# Fitting a nanobody to a charged ankyrin repeat surface

The target is a bacterial ankyrin repeat domain-containing protein, and the site mixes lysines and arginines with aromatic, aliphatic and polar side chains across helices and loops. A binder has to cover the greasy parts while finding partners for any charged or polar groups it takes out of water. Here the binder is a 113-residue nanobody (VHH).

Target sequence: MVNREWLDATAAGDTTRVRALLDAGTNIDALDKHGQTALMNAARRGDAELVRLLVDRGANLDHTAKYRLTALMLAVINDRADVVRILVAAGADREMKGSKGHFARTPLQYAEEHGRAHLADILRSGT

Starting nanobody: QVQLVESGGGLVQPGRSLRLSCAASGYDDDILGMAWYRQAPGKQRELVASIFDGGSTYYADSVKGRFTISRDNGKNTVYLQMNSLKPEDTAVYYCNVDMDDYWGQGTQVTVSS

A model of the two together, with the target as the first chain:
Amino acid sequence: MVNREWLDATAAGDTTRVRALLDAGTNIDALDKHGQTALMNAARRGDAELVRLLVDRGANLDHTAKYRLTALMLAVINDRADVVRILVAAGADREMKGSKGHFARTPLQYAEEHGRAHLADILRSGT
Amino acid sequence: QVQLVESGGGLVQPGRSLRLSCAASGYDDDILGMAWYRQAPGKQRELVASIFDGGSTYYADSVKGRFTISRDNGKNTVYLQMNSLKPEDTAVYYCNVDMDDYWGQGTQVTVSS
């Protein structure tokens, strides 16, 4: 069941409300209408503070949605270096490939093919 | 069912500007990203610019600082503002959705004195 307060708080990046909702037992991995978790949406837009909170609270790092993309891959596509660092350090799967076309790449392959050496460095070294 | 209609091309002199538009129809409302590619005669299609649903953009080195990709919120329309055009920019320009293999007819851009 979709929690409107959870979706609103996580979309707004309101970490105070997000903490309160998690303390009240909200499902951290609740899916939006596109089958995406709050972690995926925060990673896509580069919200490193919310990503760190969700990771620390035990969010599923490797949930997949459209094109079998994970939060890590969404962060790589959107060039969100701080988020990539957080997810790699937390142990997100670095070998999962998307299911379609140019998304059928690991995060490292994608970063190398798009000239994002700074992300490739993080993905190789875990830093 | 899916359609991509590119427009805004033309013949212009070096140094001038053009604005390309692409209307995408038949796609779902959760498009991850849209892009512009170009193909010059005898060359392979190359990525020019991308814009993703998180707001991030990418530009090929050959167009950085001259071209700007943008997208209408809530619509499947993407634009390419091309400033300081050079003869090397001459190509058919194609838009693309989610790196799909489907392509429209494109729009011709010719930069010539």

All structures and binding effects are model predictions, so experiments could show something different. Numbering runs sequentially along each chain and follows no antibody scheme. Each variant is made from the baseline, the best design up to that point.

## 1. D to T at position 53

The binder's D53, in CDR2, lies against target R44 and forms a salt bridge with it. The variant is predicted to bind more weakly than the baseline and is set aside. It yields no reliable binding geometry, plausibly because neutral threonine cannot balance the arginine's charge.

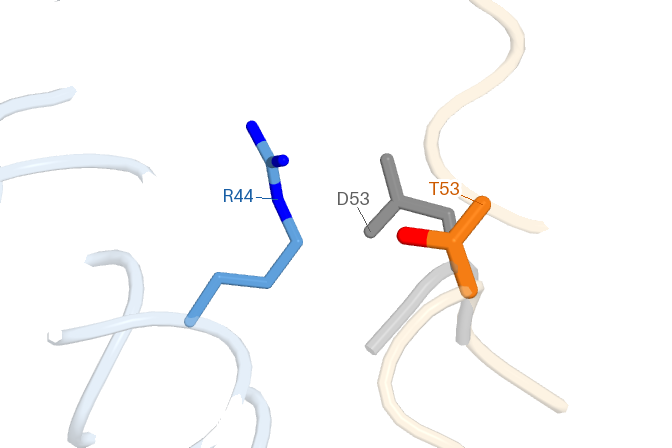
D to T at position 53 beside target R44, with the old side chain gray, the new one orange and target residues blue. Only one of the repeated predictions is pictured each time, with dashes for its possible hydrogen bonds; the discussion ignores those that don't recur across predictions.

## 2. S to G at position 56

The binder's S56, in CDR2, rests against target N78. The mutation is predicted to tighten binding, and this variant becomes the baseline. G56 makes a backbone hydrogen bond to N78. Removing the side chain probably lets the main chain turn or approach closely enough to reach the asparagine.

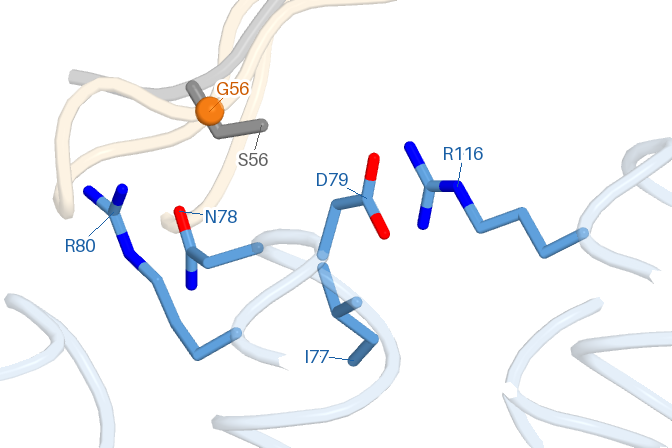
S to G at position 56, with target I77, N78 and R80.

## 3. D to E at position 100

The binder's D100, in CDR3, forms a salt bridge with target K100. The variant's affinity is estimated to be lower than the baseline's, so aspartate stays. E100 keeps the bridge, leans on K100 and hydrogen bonds to target Y67. Meanwhile, binder D30 gains a hydrogen bond to target H34 but loses its salt bridge and packing with target K66. That loss may outweigh the additions.

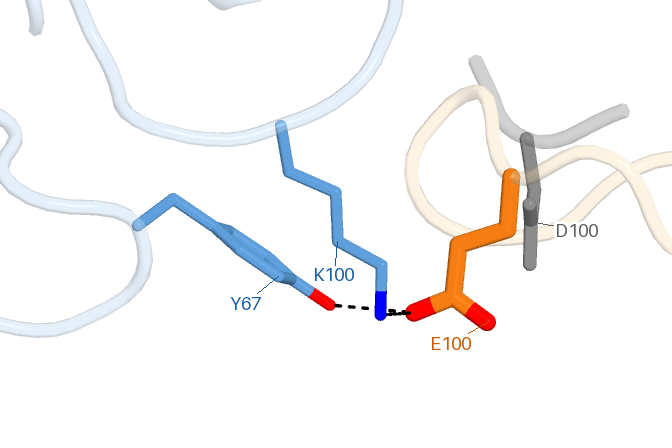
D to E at position 100, with target Y67 and K100.

## 4. D to L at position 98

The binder's D98, in CDR3, pairs with the charge of target K66 and both touches and hydrogen bonds to target Y67. This variant is expected to bind far more weakly and is dropped. No dependable complex emerges. Leucine is similar in shape to aspartate, but it can supply neither polar interaction.

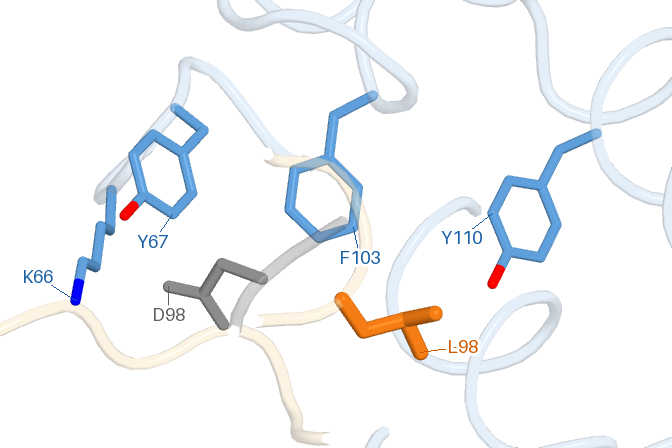
D to L at position 98, laid onto the earlier design's pose, with target K66, Y67 and F103.

## 5. D to N at position 98

The same binder aspartate, partner of target K66 and Y67, now becomes its amide. The mutation is predicted to loosen binding greatly and is not kept. The nanobody's placement is again uncertain. Since asparagine retains the size and can still hydrogen bond, the negative charge appears to matter.

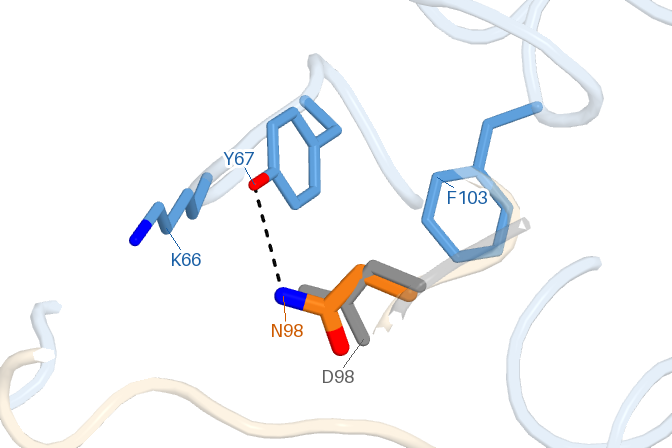
D to N at position 98, with target K66, Y67 and F103.

## 6. D to Y at position 100

An aromatic ring replaces binder D100, the salt-bridge partner of target K100. Affinity is estimated to fall far below the baseline's, and the variant is discarded. With no trustworthy geometry to inspect, added bulk and lost charge both remain possible causes.

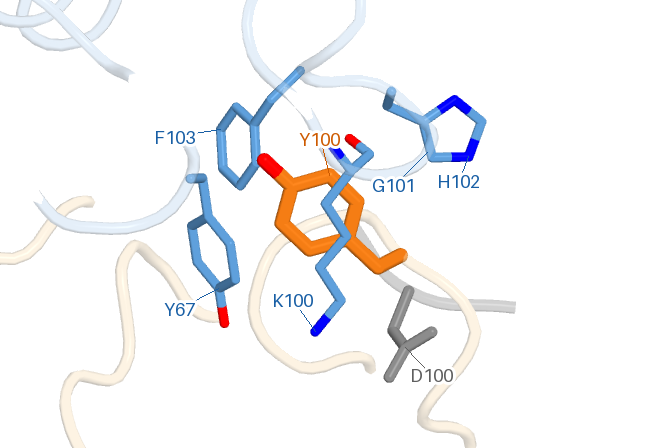
D to Y at position 100, laid onto the earlier design's pose, with target Y67, K100 and F103.

## 7. Y to L at position 58

In the baseline, binder Y58 of CDR2 only grazes target H114 and R116. The variant is expected to bind much more strongly, and it becomes the new baseline. L58 settles against target G115. A glycine leaves its backbone exposed, and a compact aliphatic side chain may fit that surface better than a ring. The gain comes even though binder D100 loses its salt bridge to target K100.

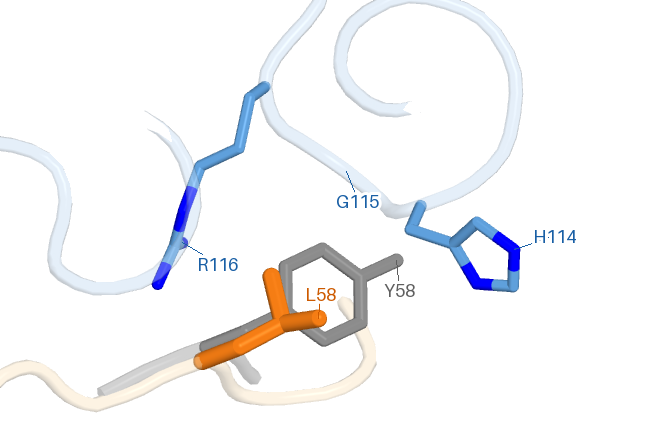
Y to L at position 58, with target H114, G115 and R116.

## 8. T to D at position 57

The binder's T57, in CDR2, hydrogen bonds through its backbone to target R116. In the model, the mutation loosens binding, so threonine stays. The nanobody docks differently, and D57 holds no lasting contact with the target. An acid near an arginine does not guarantee a salt bridge, and threonine's branched side chain may help keep the backbone in place.

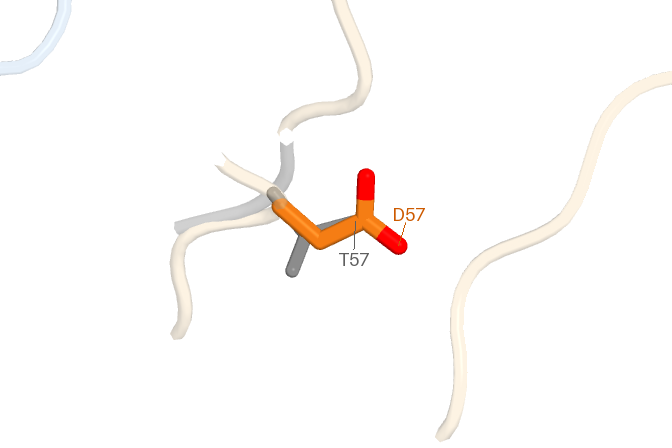
T to D at position 57, with the old binder laid onto the new pose and no target residue close enough to draw.

## 9. G to H at position 54

The backbone of binder G54, in CDR2, hydrogen bonds to target N78 and R80. The variant's estimated affinity is far lower than the baseline's, and it is rejected. It finds no well-defined position on the target. Histidine probably crowds this close approach or disfavors the turn that glycine allows.

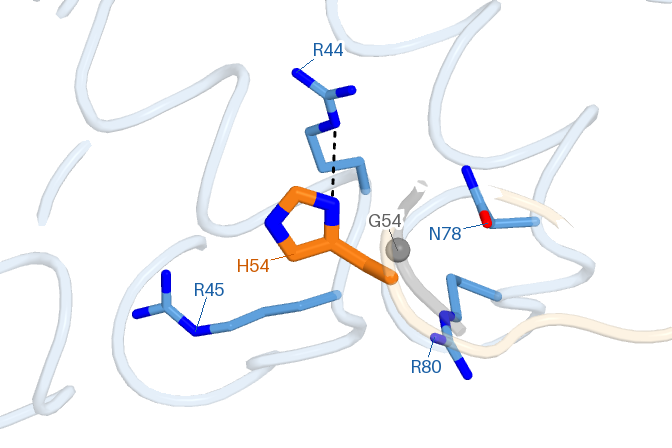
G to H at position 54, with target R44, R45, N78 and R80.

## 10. G to E at position 56

The binder's G56 reaches target N78 with a backbone hydrogen bond. This variant is expected to bind much more weakly, so glycine remains. The predicted complex is unreliable. Both serine and glutamate fare worse than glycine, suggesting that room or backbone freedom matters more here than a charge complementary to nearby arginines.

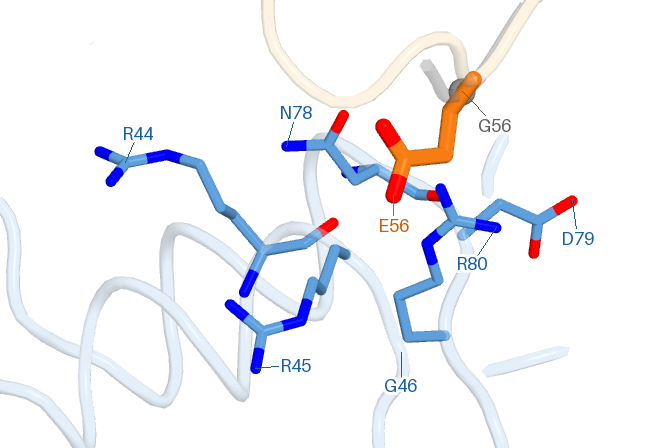
G to E at position 56, laid onto the earlier design's pose, with target R44, R45, N78 and R80.

## 11. D to E at position 98

The binder acid that engages target K66 and Y67 grows by one methylene. The mutation is computed to loosen binding sharply and is not carried forward. E98 makes no persistent target contact, while binder D30 loses its packing with target H34 and K66 and its salt bridge to K66. Taken with leucine and asparagine, this suggests that the position needs both aspartate's charge and its short reach.

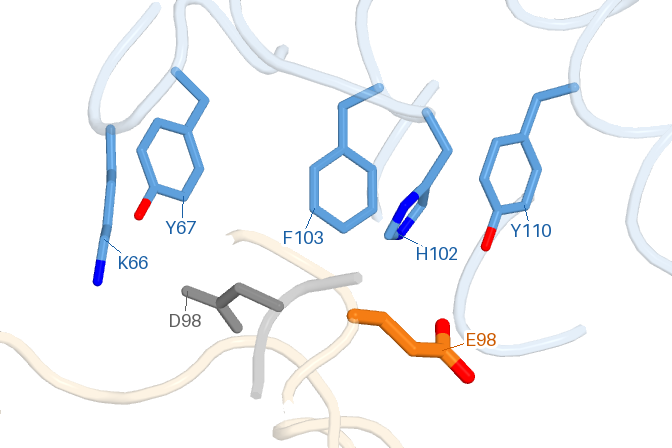
D to E at position 98, with target K66, Y67 and F103.

## 12. G to A at position 55

The binder's G55, in CDR2, makes a backbone hydrogen bond to target N78. Estimated affinity drops far below the baseline's, and the variant is set aside. A55 merely brushes target N78 and R80. Binder D30 leaves target K66 for a salt bridge with R44, and binder L32 loses target L69. New contacts from binder I31 to target R44 and from binder F52 to target F103 do not compensate. Even a methyl group seems enough to disturb the loop and shift the interface.

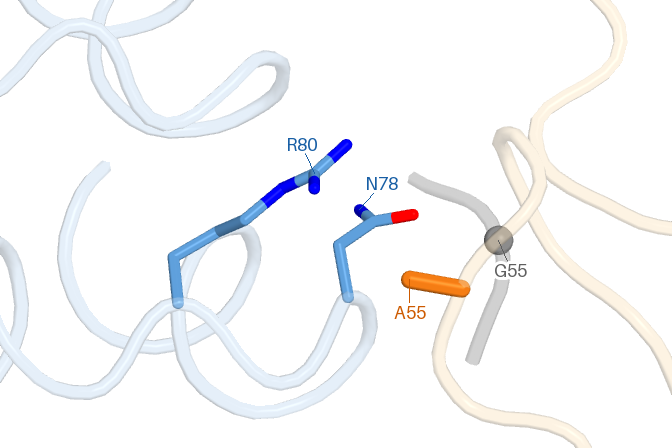
G to A at position 55, with the old binder laid onto the new pose, beside target N78 and R80.

## 13. L to H at position 58

The binder's L58 sits against target G115. The variant is predicted to show far weaker binding than the baseline, so leucine is retained. H58 contacts target H114 instead, and binder M99 loses its own contact with H114. Like tyrosine, this polar ring appears less suited than leucine to the surface at G115.

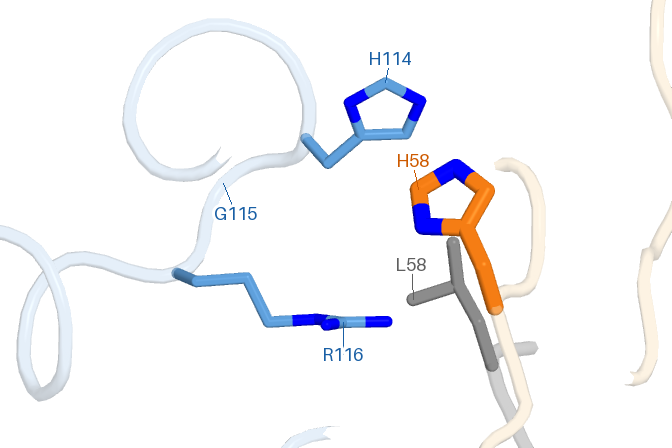
L to H at position 58, with target H114, G115 and R116.

## 14. D to P at position 100

The binder's D100 now has only marginal contact with target K100. The mutation is predicted to weaken binding greatly and is dropped. No convincing bound arrangement results, and so faint a contact hardly explains the loss. Given that glutamate and tyrosine also fare worse, aspartate may help shape CDR3.

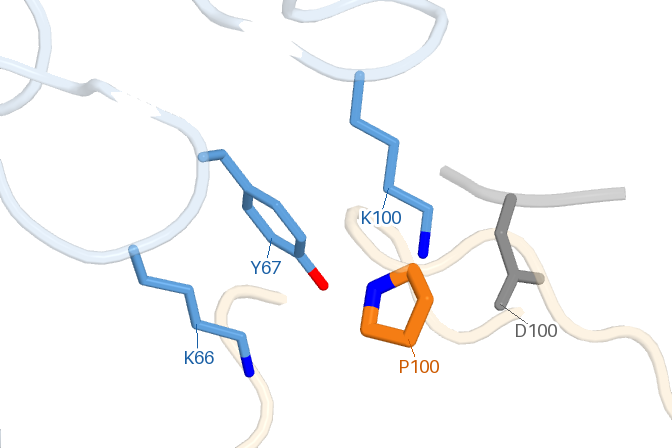
D to P at position 100, laid onto the earlier design's pose, with target K66, Y67 and K100.

## 15. L to I at position 32

The binder's L32, in CDR1, nestles among target Y67, L69 and F103. The variant's affinity is estimated to be higher, and it takes over as the baseline. I32 keeps those neighbors and also reaches target K66 and I77. Moving the branch closer to the backbone probably fills this largely hydrophobic patch better without adding volume.

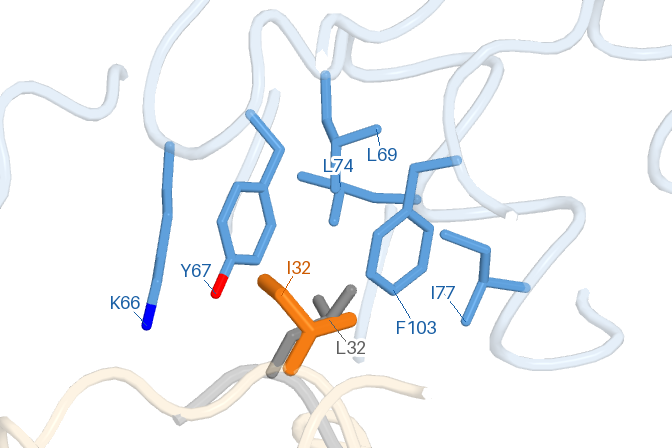
L to I at position 32, with target K66, Y67, L69, I77 and F103.

## 16. I to Y at position 32

The binder's I32 touches target K66, Y67, L69, I77 and F103. The variant is expected to bind much more weakly, so isoleucine stays. Y32 hydrogen bonds to target Q36 but gives up I77. Although binder L58 gains contact with target H114, hydrogen bonds disappear between binder D29 and target H34, and from binder D53 and G55 to target N78. The larger ring likely pushes the surrounding loops out of alignment.

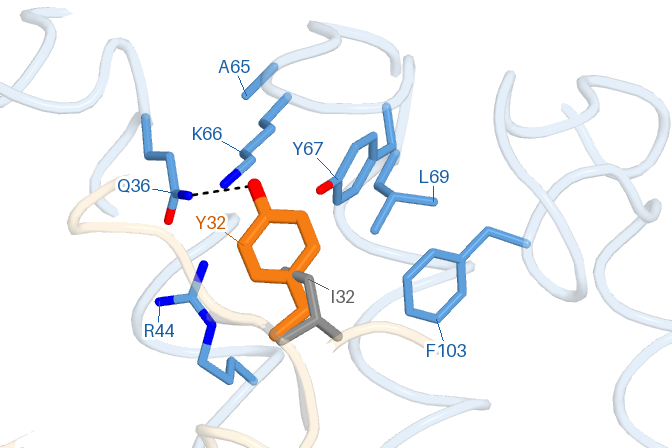
I to Y at position 32, with target Q36, K66, Y67, L69 and F103.

## 17. D to W at position 29

The binder's D29, in CDR1, forms a salt bridge with target K33 and a hydrogen bond with target H34. The mutation is predicted to loosen binding severely and is not kept. W29 finds no stable partner. Binder D30 also loses its salt bridge to target K66, and binder I32 loses contact with that lysine, suggesting that D29 helps hold CDR1 in position.

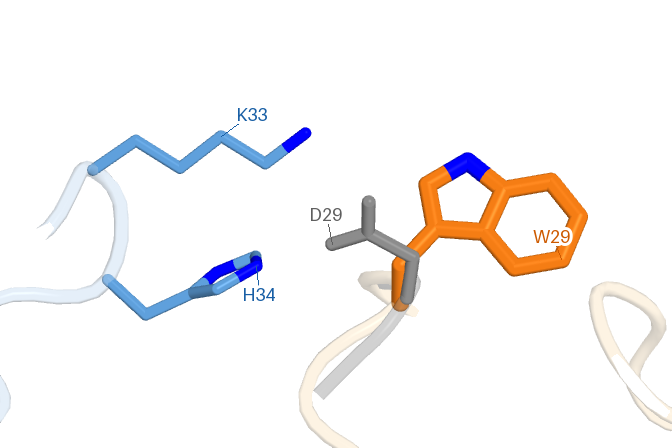
D to W at position 29, with target K33 and H34.

## What this target wants from a binder

The best design is variant 15, which carries S to G at position 56, Y to L at position 58 and L to I at position 32. It is predicted to bind far better than the starting nanobody, with a confidently modelled interface.

Final nanobody: QVQLVESGGGLVQPGRSLRLSCAASGYDDDIIGMAWYRQAPGKQRELVASIFDGGGTLYADSVKGRFTISRDNGKNTVYLQMNSLKPEDTAVYYCNVDMDDYWGQGTQVTVSS

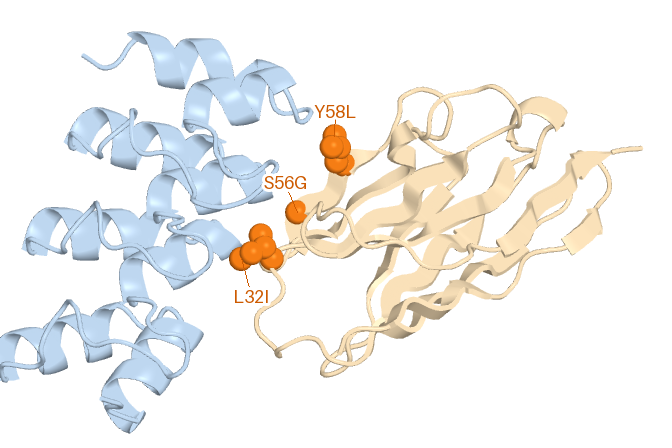
The final complex, with the target pale blue, the binder pale orange and side chains that differ from the start as orange spheres.

The predictions favor short acids facing the target's basic residues: binder D29 at K33, D53 at R44, and D30 and D98 at K66. Position 98 accepts neither the neutral nor the longer replacements tried. Aspartate is also preferred at position 100, despite little final contact.

In CDR2, they favor glycines at positions 54 to 56, whose backbone bonds to target N78 and, from G54, to R80. Binder T57 extends this backbone recognition to target R116.

For packing, they favor medium-sized aliphatic side chains: isoleucine at binder position 32 among target Y67, L69, I77 and F103, and leucine at position 58 against target G115. Binder F52 covers target I77, and binder M99 meets target H102, F103 and Y110, though neither position is varied.

The modelled outcomes argue against side chains in the glycine stretch, against the rings tried at positions 29, 32, 58 and 100, and against gaining a contact at the expense of the salt bridge between binder D30 and target K66.